# Changing a minibinder against a uracil DNA glycosylase superfamily protein

The target is a uracil DNA glycosylase superfamily protein from Alphaproteobacteria.

Target sequence: MKNNLKNPILLGEAPKGENGYPFDWNAWSSKRLAEAMGYESKNIYKFFHPKNLLNEVQLTGNDRFDDFDHAKALANFPTLIGSGSRVVCVGTRVTQVVSDFLGLDDKGVETYIPYCKWGKVTADGHVFSRIPHPANRSGRWCHRAGRPAQPEQAINFLVATIRERYPDAFSWRKEITLS

Starting binder: MSPRARYLARAYLRAIRRVEAGTLMEPRRDGDDDDDRLRPLSPEEQARRRAAIIAEGRRALRRLAQ

Predicted structure:
Amino acid sequence: MKNNLKNPILLGEAPKGENGYPFDWNAWSSKRLAEAMGYESKNIYKFFHPKNLLNEVQLTGNDRFDDFDHAKALANFPTLIGSGSRVVCVGTRVTQVVSDFLGLDDKGVETYIPYCKWGKVTADGHVFSRIPHPANRSGRWCHRAGRPAQPEQAINFLVATIRERYPDAFSWRKEITLS
Amino acid sequence: MSPRARYLARAYLRAIRRVEAGTLMEPRRDGDDDDDRLRPLSPEEQARRRAAIIAEGRRALRRLAQ
Repeated sequence: MKNNLKNPILLGEAPKGENGYPFDWNAWSSKRLAEAMGYESKNIYKFFHPKNLLNEVQLTGNDRFDDFDHAKALANFPTLIGSGSRVVCVGTRVTQVVSDFLGLDDKGVETYIPYCKWGKVTADGHVFSRIPHPANRSGRWCHRAGRPAQPEQAINFLVATIRERYPDAFSWRKEITLS
Repeated sequence: MSPRARYLARAYLRAIRRVEAGTLMEPRRDGDDDDDRLRPLSPEEQARRRAAIIAEGRRALRRLAQ
């Protein structure tokens, strides 16, 4: 089958692993994402173009704002995308950077960077989506007090997105059942 | 200037203009991190972040001119 689509960009904050690669195979967030979809973490590179807004390992500490340089991330962002890019924003910090680049308010974010679905095509011909960060204790991938984990929307979105280019992917797999 | 450098320069200029014209937003913090809604920053934080973004964008433009 001819495949005219390119793999979507999986856009993260910064490298977490020792080798500096975006969504490195050994990073636990990569393992969690791949395991939720039923694959090993190396398959992230098969189905996506992982990229990070920042090129250096982000310090993990008690002050999350000091670890993420929004201004540098915004300056880097246009170098990471090309004509017709499909971009999955991983987490709220990445979503913030892209929202600021596009000049969006809350309504605009829902239109152009919607949760777990593709948004409206931008003036530059790009399309965006967002998913919760697999590493965060955000509640979407992990249970929190009074808020159960709800990973199925993100999983279903990513599987459907992969199938746009790879129609036979996951043919052996049933939809993830949550109980 | 190369076509790619021209594209990047236009992208940085556009980003600077959009930041100057828009209200900067921040994700909710602590207990609300899984809420994808954004909220406006305080005026002081907006001014600091806007200035930092403009400074970094102009630095990137200067690197392209060399």

All structures and binding outcomes here are computed predictions, not measurements.

## Val19 to Leu and Glu56 to Asp

What comes of changing the binder's Val19 to Leu in helix 1 and Glu56 to Asp in helix 2? The predicted effect is negative. Neither version can be placed reliably on the target, so contacts offer no explanation. The starting design remains the running best.

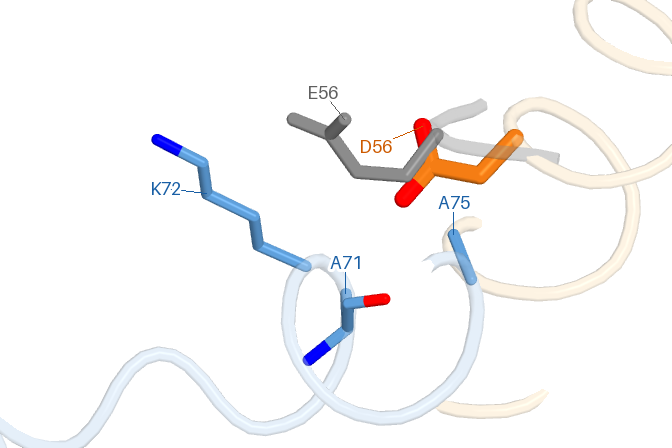
Glu56 to Asp, with the old side chain in gray, the new one in orange, and target Ala71, Lys72 and Ala75 in blue. The close-ups each come from a single predicted structure, whose polar contacts are dashed; the text follows the consensus of the predictions, so the two can differ.

## Arg14 to His and Leu38 to Tyr

How does the binder fare with Arg14 to His in helix 1 and Leu38 to Tyr in the loop? It is expected to be a weaker binder, and both changes are dropped. The pair gives up a positive charge and adds two rings, but the binding arrangement stays uncertain.

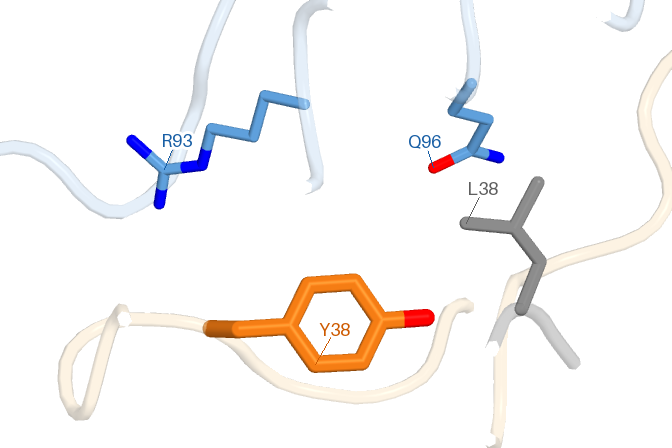
Leu38 to Tyr with target Arg93 and Gln96, the old binder overlaid on the new pose.

## Arg18 to Ile and Leu24 to Tyr

What about Arg18 to Ile in helix 1, with Leu24 to Tyr in the loop? This variant is inferior by the score and is set aside. It trades a charge for a branched hydrocarbon and gains a ring, still without a dependable interface to inspect.

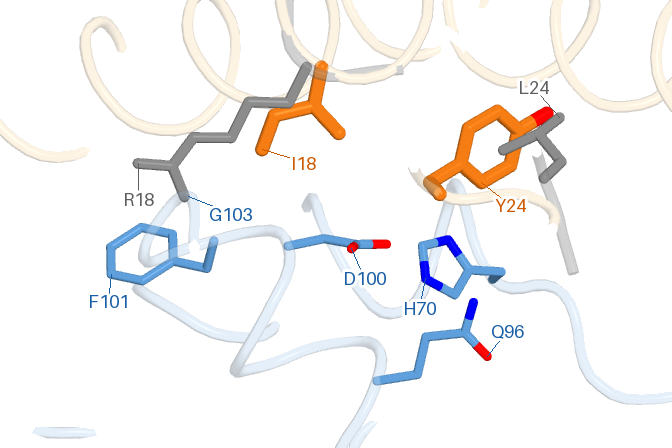
Arg18 to Ile and Leu24 to Tyr with target His70, Gln96, Asp100, Phe101 and Gly103, the old binder overlaid on the new pose.

## Arg18 to Tyr

What does Arg18 to Tyr do alone? It is expected to hurt, so the starting design stands. Both variants lacking this arginine fare worse, which may reflect a use for its charge or reach, though no trustworthy contacts confirm that.

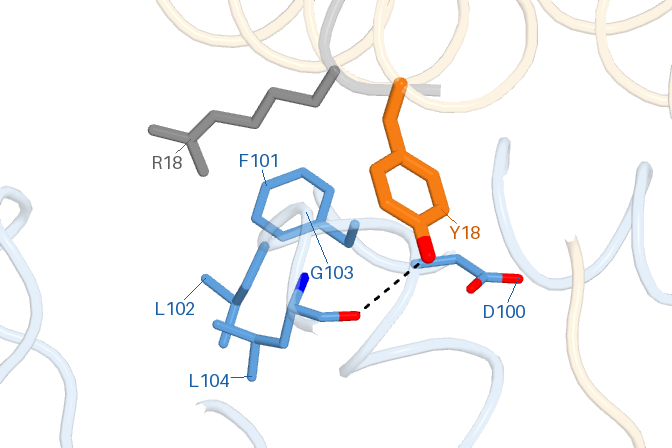
Arg18 to Tyr with target Asp100, Phe101, Leu102, Gly103 and Leu104.

## Gly57 to Leu

How does Gly57 to Leu, in helix 2, play out? The modelled interface improves greatly, and this becomes the running best. The binder now takes a well-defined position, with Leu57 resting against the target's helical Leu74 and Ala75. Leucine offers these nonpolar residues a surface that glycine lacks, and it also favors a helix more strongly. Both effects may contribute.

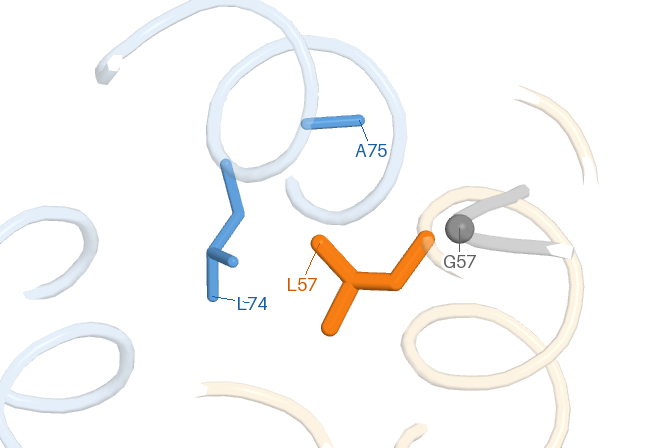
Gly57 to Leu with target Leu74 and Ala75.

## Leu24 to Phe

With Leu57 carried forward, does Leu24 to Phe in the loop matter? Predicted binding is about the same, and Leu24 stays. Either side chain lies against target Asp100, although the binder shifts and its Met25 loses contact with target Asp106. An acidic neighbor probably offers little reward for a larger hydrophobic group.

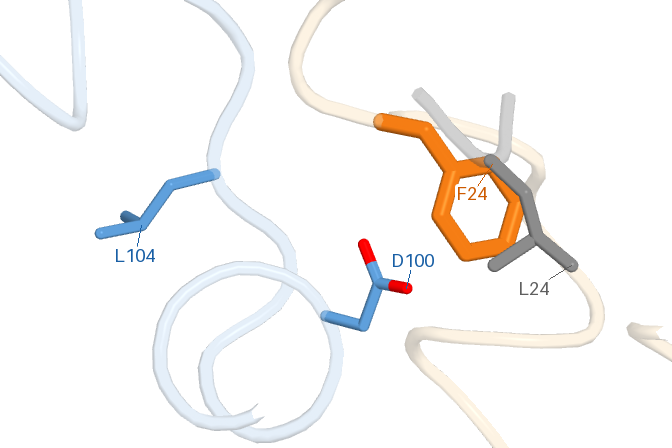
Leu24 to Phe with target Asp100 and Leu104.

## Arg29 to Lys

What follows from Arg29 to Lys, further along the loop? The predicted effect is neutral, and the change is not kept. Both residues are positive and neither touches the target consistently, which plausibly explains the result.

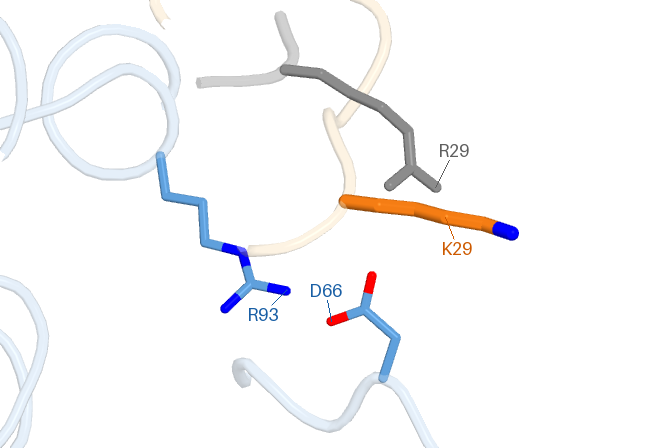
Arg29 to Lys with target Asp66 and Arg93, the old binder overlaid on the new pose.

## Arg14 to Lys and Glu56 to Ala

What if Arg14 to Lys in helix 1 accompanies Glu56 to Ala in helix 2? The variant is roughly level by the score, leaving the running best in place. Lysine preserves the salt bridge to target Asp124, suggesting that either positive residue serves. Alanine keeps glutamate's contact with target Ala71 but loses the one with Lys72, at no evident overall cost.

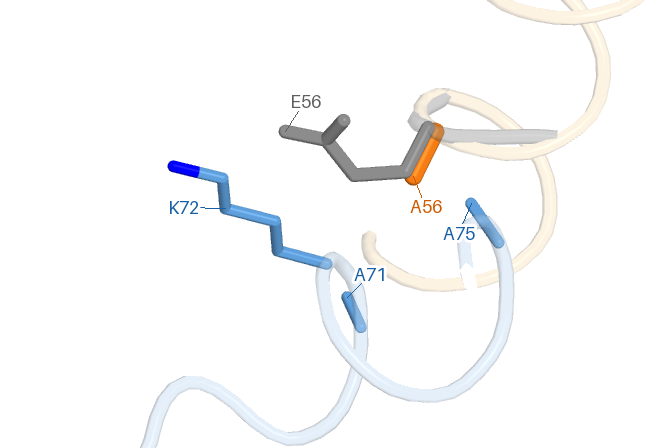
Glu56 to Ala with target Ala71, Lys72 and Ala75.

## Arg14 to Leu and Ile53 to Arg

And Arg14 to Leu, paired with Ile53 to Arg in helix 2? This is expected to be a far weaker binder and is discarded. In the running best, Arg14 pairs with target Asp124, while Ile53 nestles against target His70, Ala71 and Leu74. The variant has no reliable placement. Removing the salt bridge or pushing a charge into a largely nonpolar patch could each be responsible.

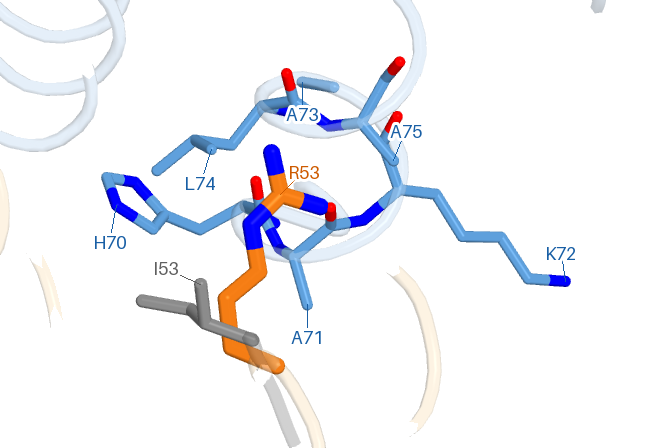
Ile53 to Arg with target His70 through Ala75, the variant overlaid on the earlier pose.

## Arg4 to Ala and Ala15 to Leu

Where do Arg4 to Ala and Ala15 to Leu, both in helix 1, lead? They are expected to make little difference, and neither is adopted. Ala4 gives up arginine's hydrogen bonds to the target backbone at Thr79 and Ile81. Leu15 keeps alanine's contact with target Phe101 and also reaches Leu74.

The binder shifts, gaining hydrogen bonds from Tyr7 to target Asp124 and from Arg49 to target His70, plus contact between Arg28 and target Val109. Meanwhile, Arg18 leaves target Leu102 and Leu57 leaves target Leu74. The gains and losses may cancel.

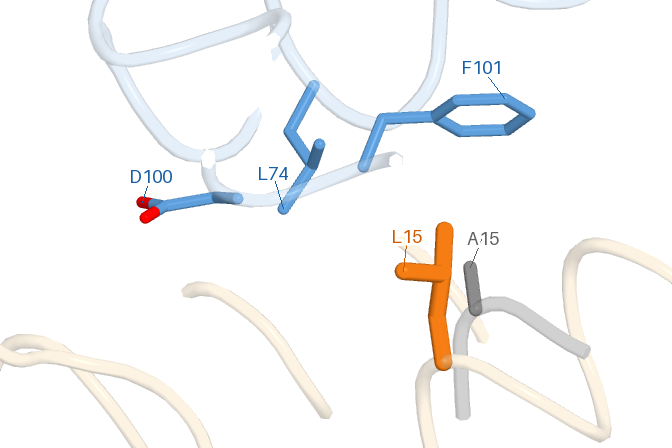
Ala15 to Leu with target Leu74, Asp100 and Phe101.

## Arg4 to Lys

How does Arg4 to Lys do by itself? The modelled interface holds about even, and Arg4 remains. Lysine makes no lasting target contact, so arginine's hydrogen bonds to the backbone of target Thr79 and Ile81 appear dispensable.

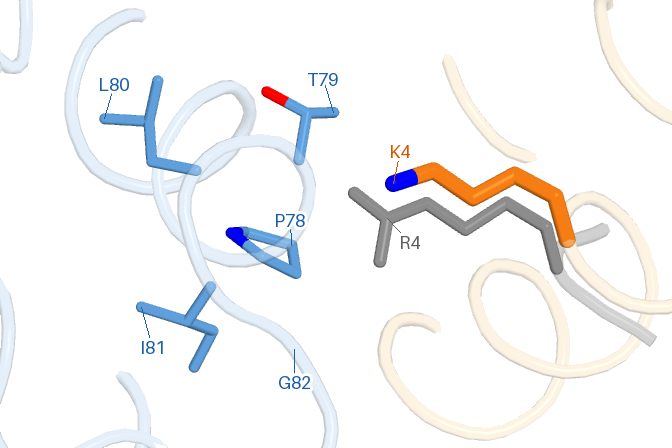
Arg4 to Lys with target Pro78 through Gly82.

## Glu26 to Gln and Glu56 to Leu

What happens with Glu26 to Gln in the loop and Glu56 to Leu in helix 2? The predicted effect is strongly negative, so both are dropped. Residue 26 only grazes target Gln96 in either form. Residue 56 still meets target Ala71 but exchanges Lys72 for Ala75. These modest differences do not explain the decline, especially as the Ala56 variant also lost target Lys72 and held level.

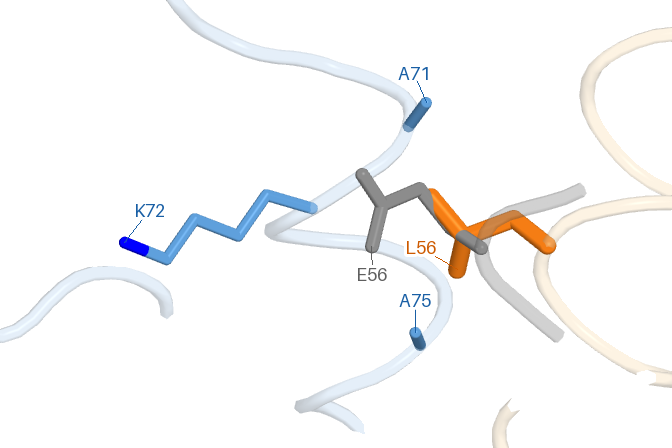
Glu56 to Leu with target Ala71, Lys72 and Ala75.

## Ala15 to Arg and Leu57 to Gln

What is the effect of Ala15 to Arg in helix 1 with Leu57 to Gln in helix 2? The modelled interface deteriorates sharply, and the running best is unchanged. Previously Ala15 touched target Phe101 and Leu57 covered target Leu74 and Ala75; now the binder's position is uncertain. Polar groups probably suit these hydrophobic surfaces poorly, though the two changes cannot be separated.

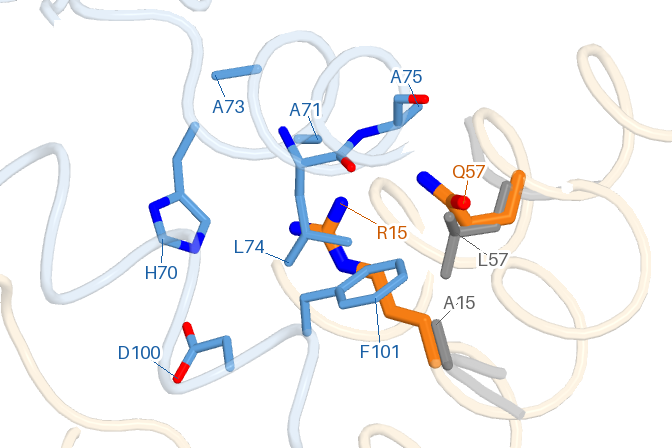
Ala15 to Arg and Leu57 to Gln with target residues including Leu74, Ala75 and Phe101, the variant overlaid on the earlier pose.

## Met25 to Val and Arg58 to Glu

How about Met25 to Val in the loop and Arg58 to Glu in helix 2? The pair is expected to hurt badly and is not kept. Met25 lies against target Asp106 in the running best, while Arg58 has no consistent target partner. The variant cannot be placed with confidence. Valine's shorter reach or the charge reversal might matter, but the cause is unresolved.

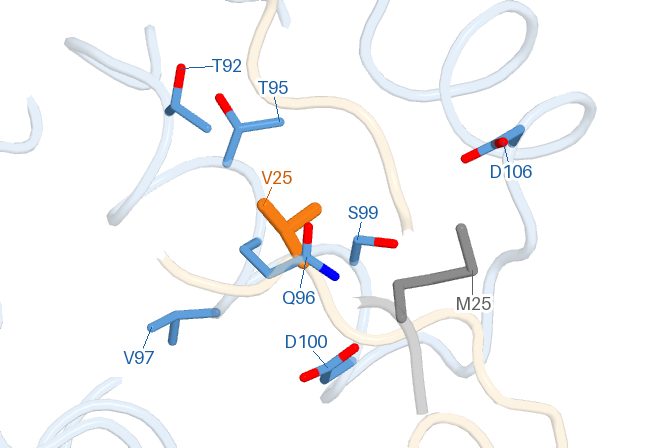
Met25 to Val with target residues including Gln96, Asp100 and Asp106, the variant overlaid on the earlier pose.

## Tyr12 to Trp and Asp32 to Gly

What do Tyr12 to Trp in helix 1 and Asp32 to Gly in the loop bring? Together they are expected to help, and both enter the running best. Trp12 retains tyrosine's hydrogen bond to the backbone of target Ala75 and its contact with Pro78, though it no longer packs against Ala75. The binder's Ala11 now meets target Pro78 too.

Asp32 had no stable target contact, whereas Gly32 brushes target Thr92 and Asn136. A better fit around the proline or a more flexible, less acidic loop could explain the gain; neither change is tested alone.

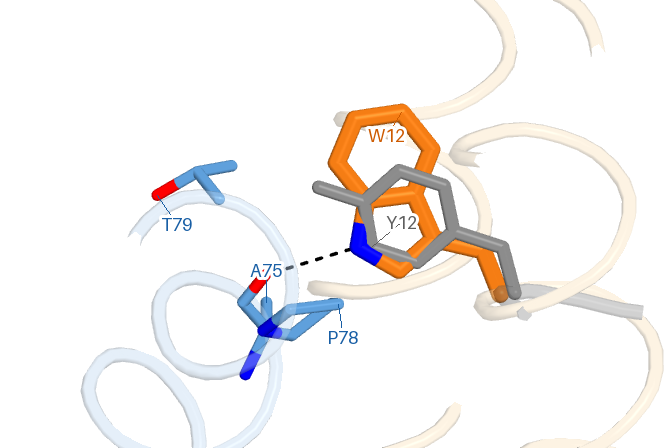
Tyr12 to Trp with target Ala75, Pro78 and Thr79.

## Gly57 to Leu, Tyr12 to Trp and Asp32 to Gly together

The overall best design carries these three changes and is expected to be a far stronger binder than the start.

Final binder: MSPRARYLARAWLRAIRRVEAGTLMEPRRDGGDDDDRLRPLSPEEQARRRAAIIAELRRALRRLAQ

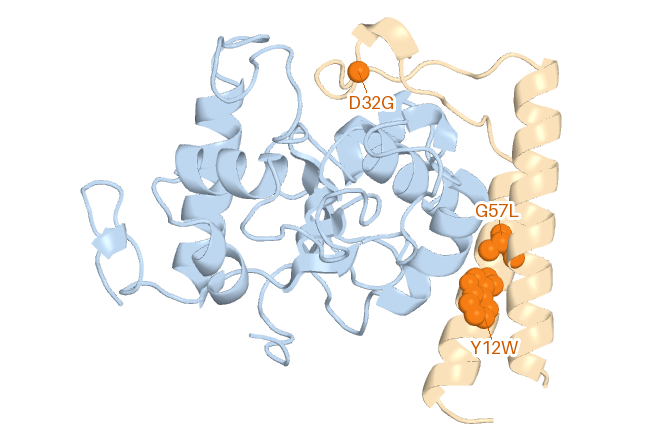
The final complex, with the target in pale blue, the binder in pale orange, and side chains that differ from the start as orange spheres.

## What this target wants

Above all, the predictions favor a hydrophobic side chain at binder position 57, where leucine covers target Leu74 and Ala75. Ile53 extends that patch, and nonpolar Ala15 meets target Phe101. The binder's aromatic Tyr7 and Trp12 hydrogen-bond to the target backbone and, with Leu8 and Ala11, surround target Pro78.

Polar contacts complete the modelled interface. A positive residue at 14, arginine or lysine, pairs with target Asp124, and Arg18 hydrogen-bonds to the backbone of target Phe101. Arg49 and Asp34 form salt bridges with target Asp100 and Arg140, respectively, though neither is varied here. Binder positions 4, 24 and 29 appear to tolerate similar side chains.

The predictions argue against charged or polar replacements at binder positions 15, 53 and 57, and against losing the positive charge at 14 or 18, although most of this evidence comes from paired changes. They also disfavor Glu26 to Gln with Glu56 to Leu, and Met25 to Val with Arg58 to Glu, for reasons the contacts leave open.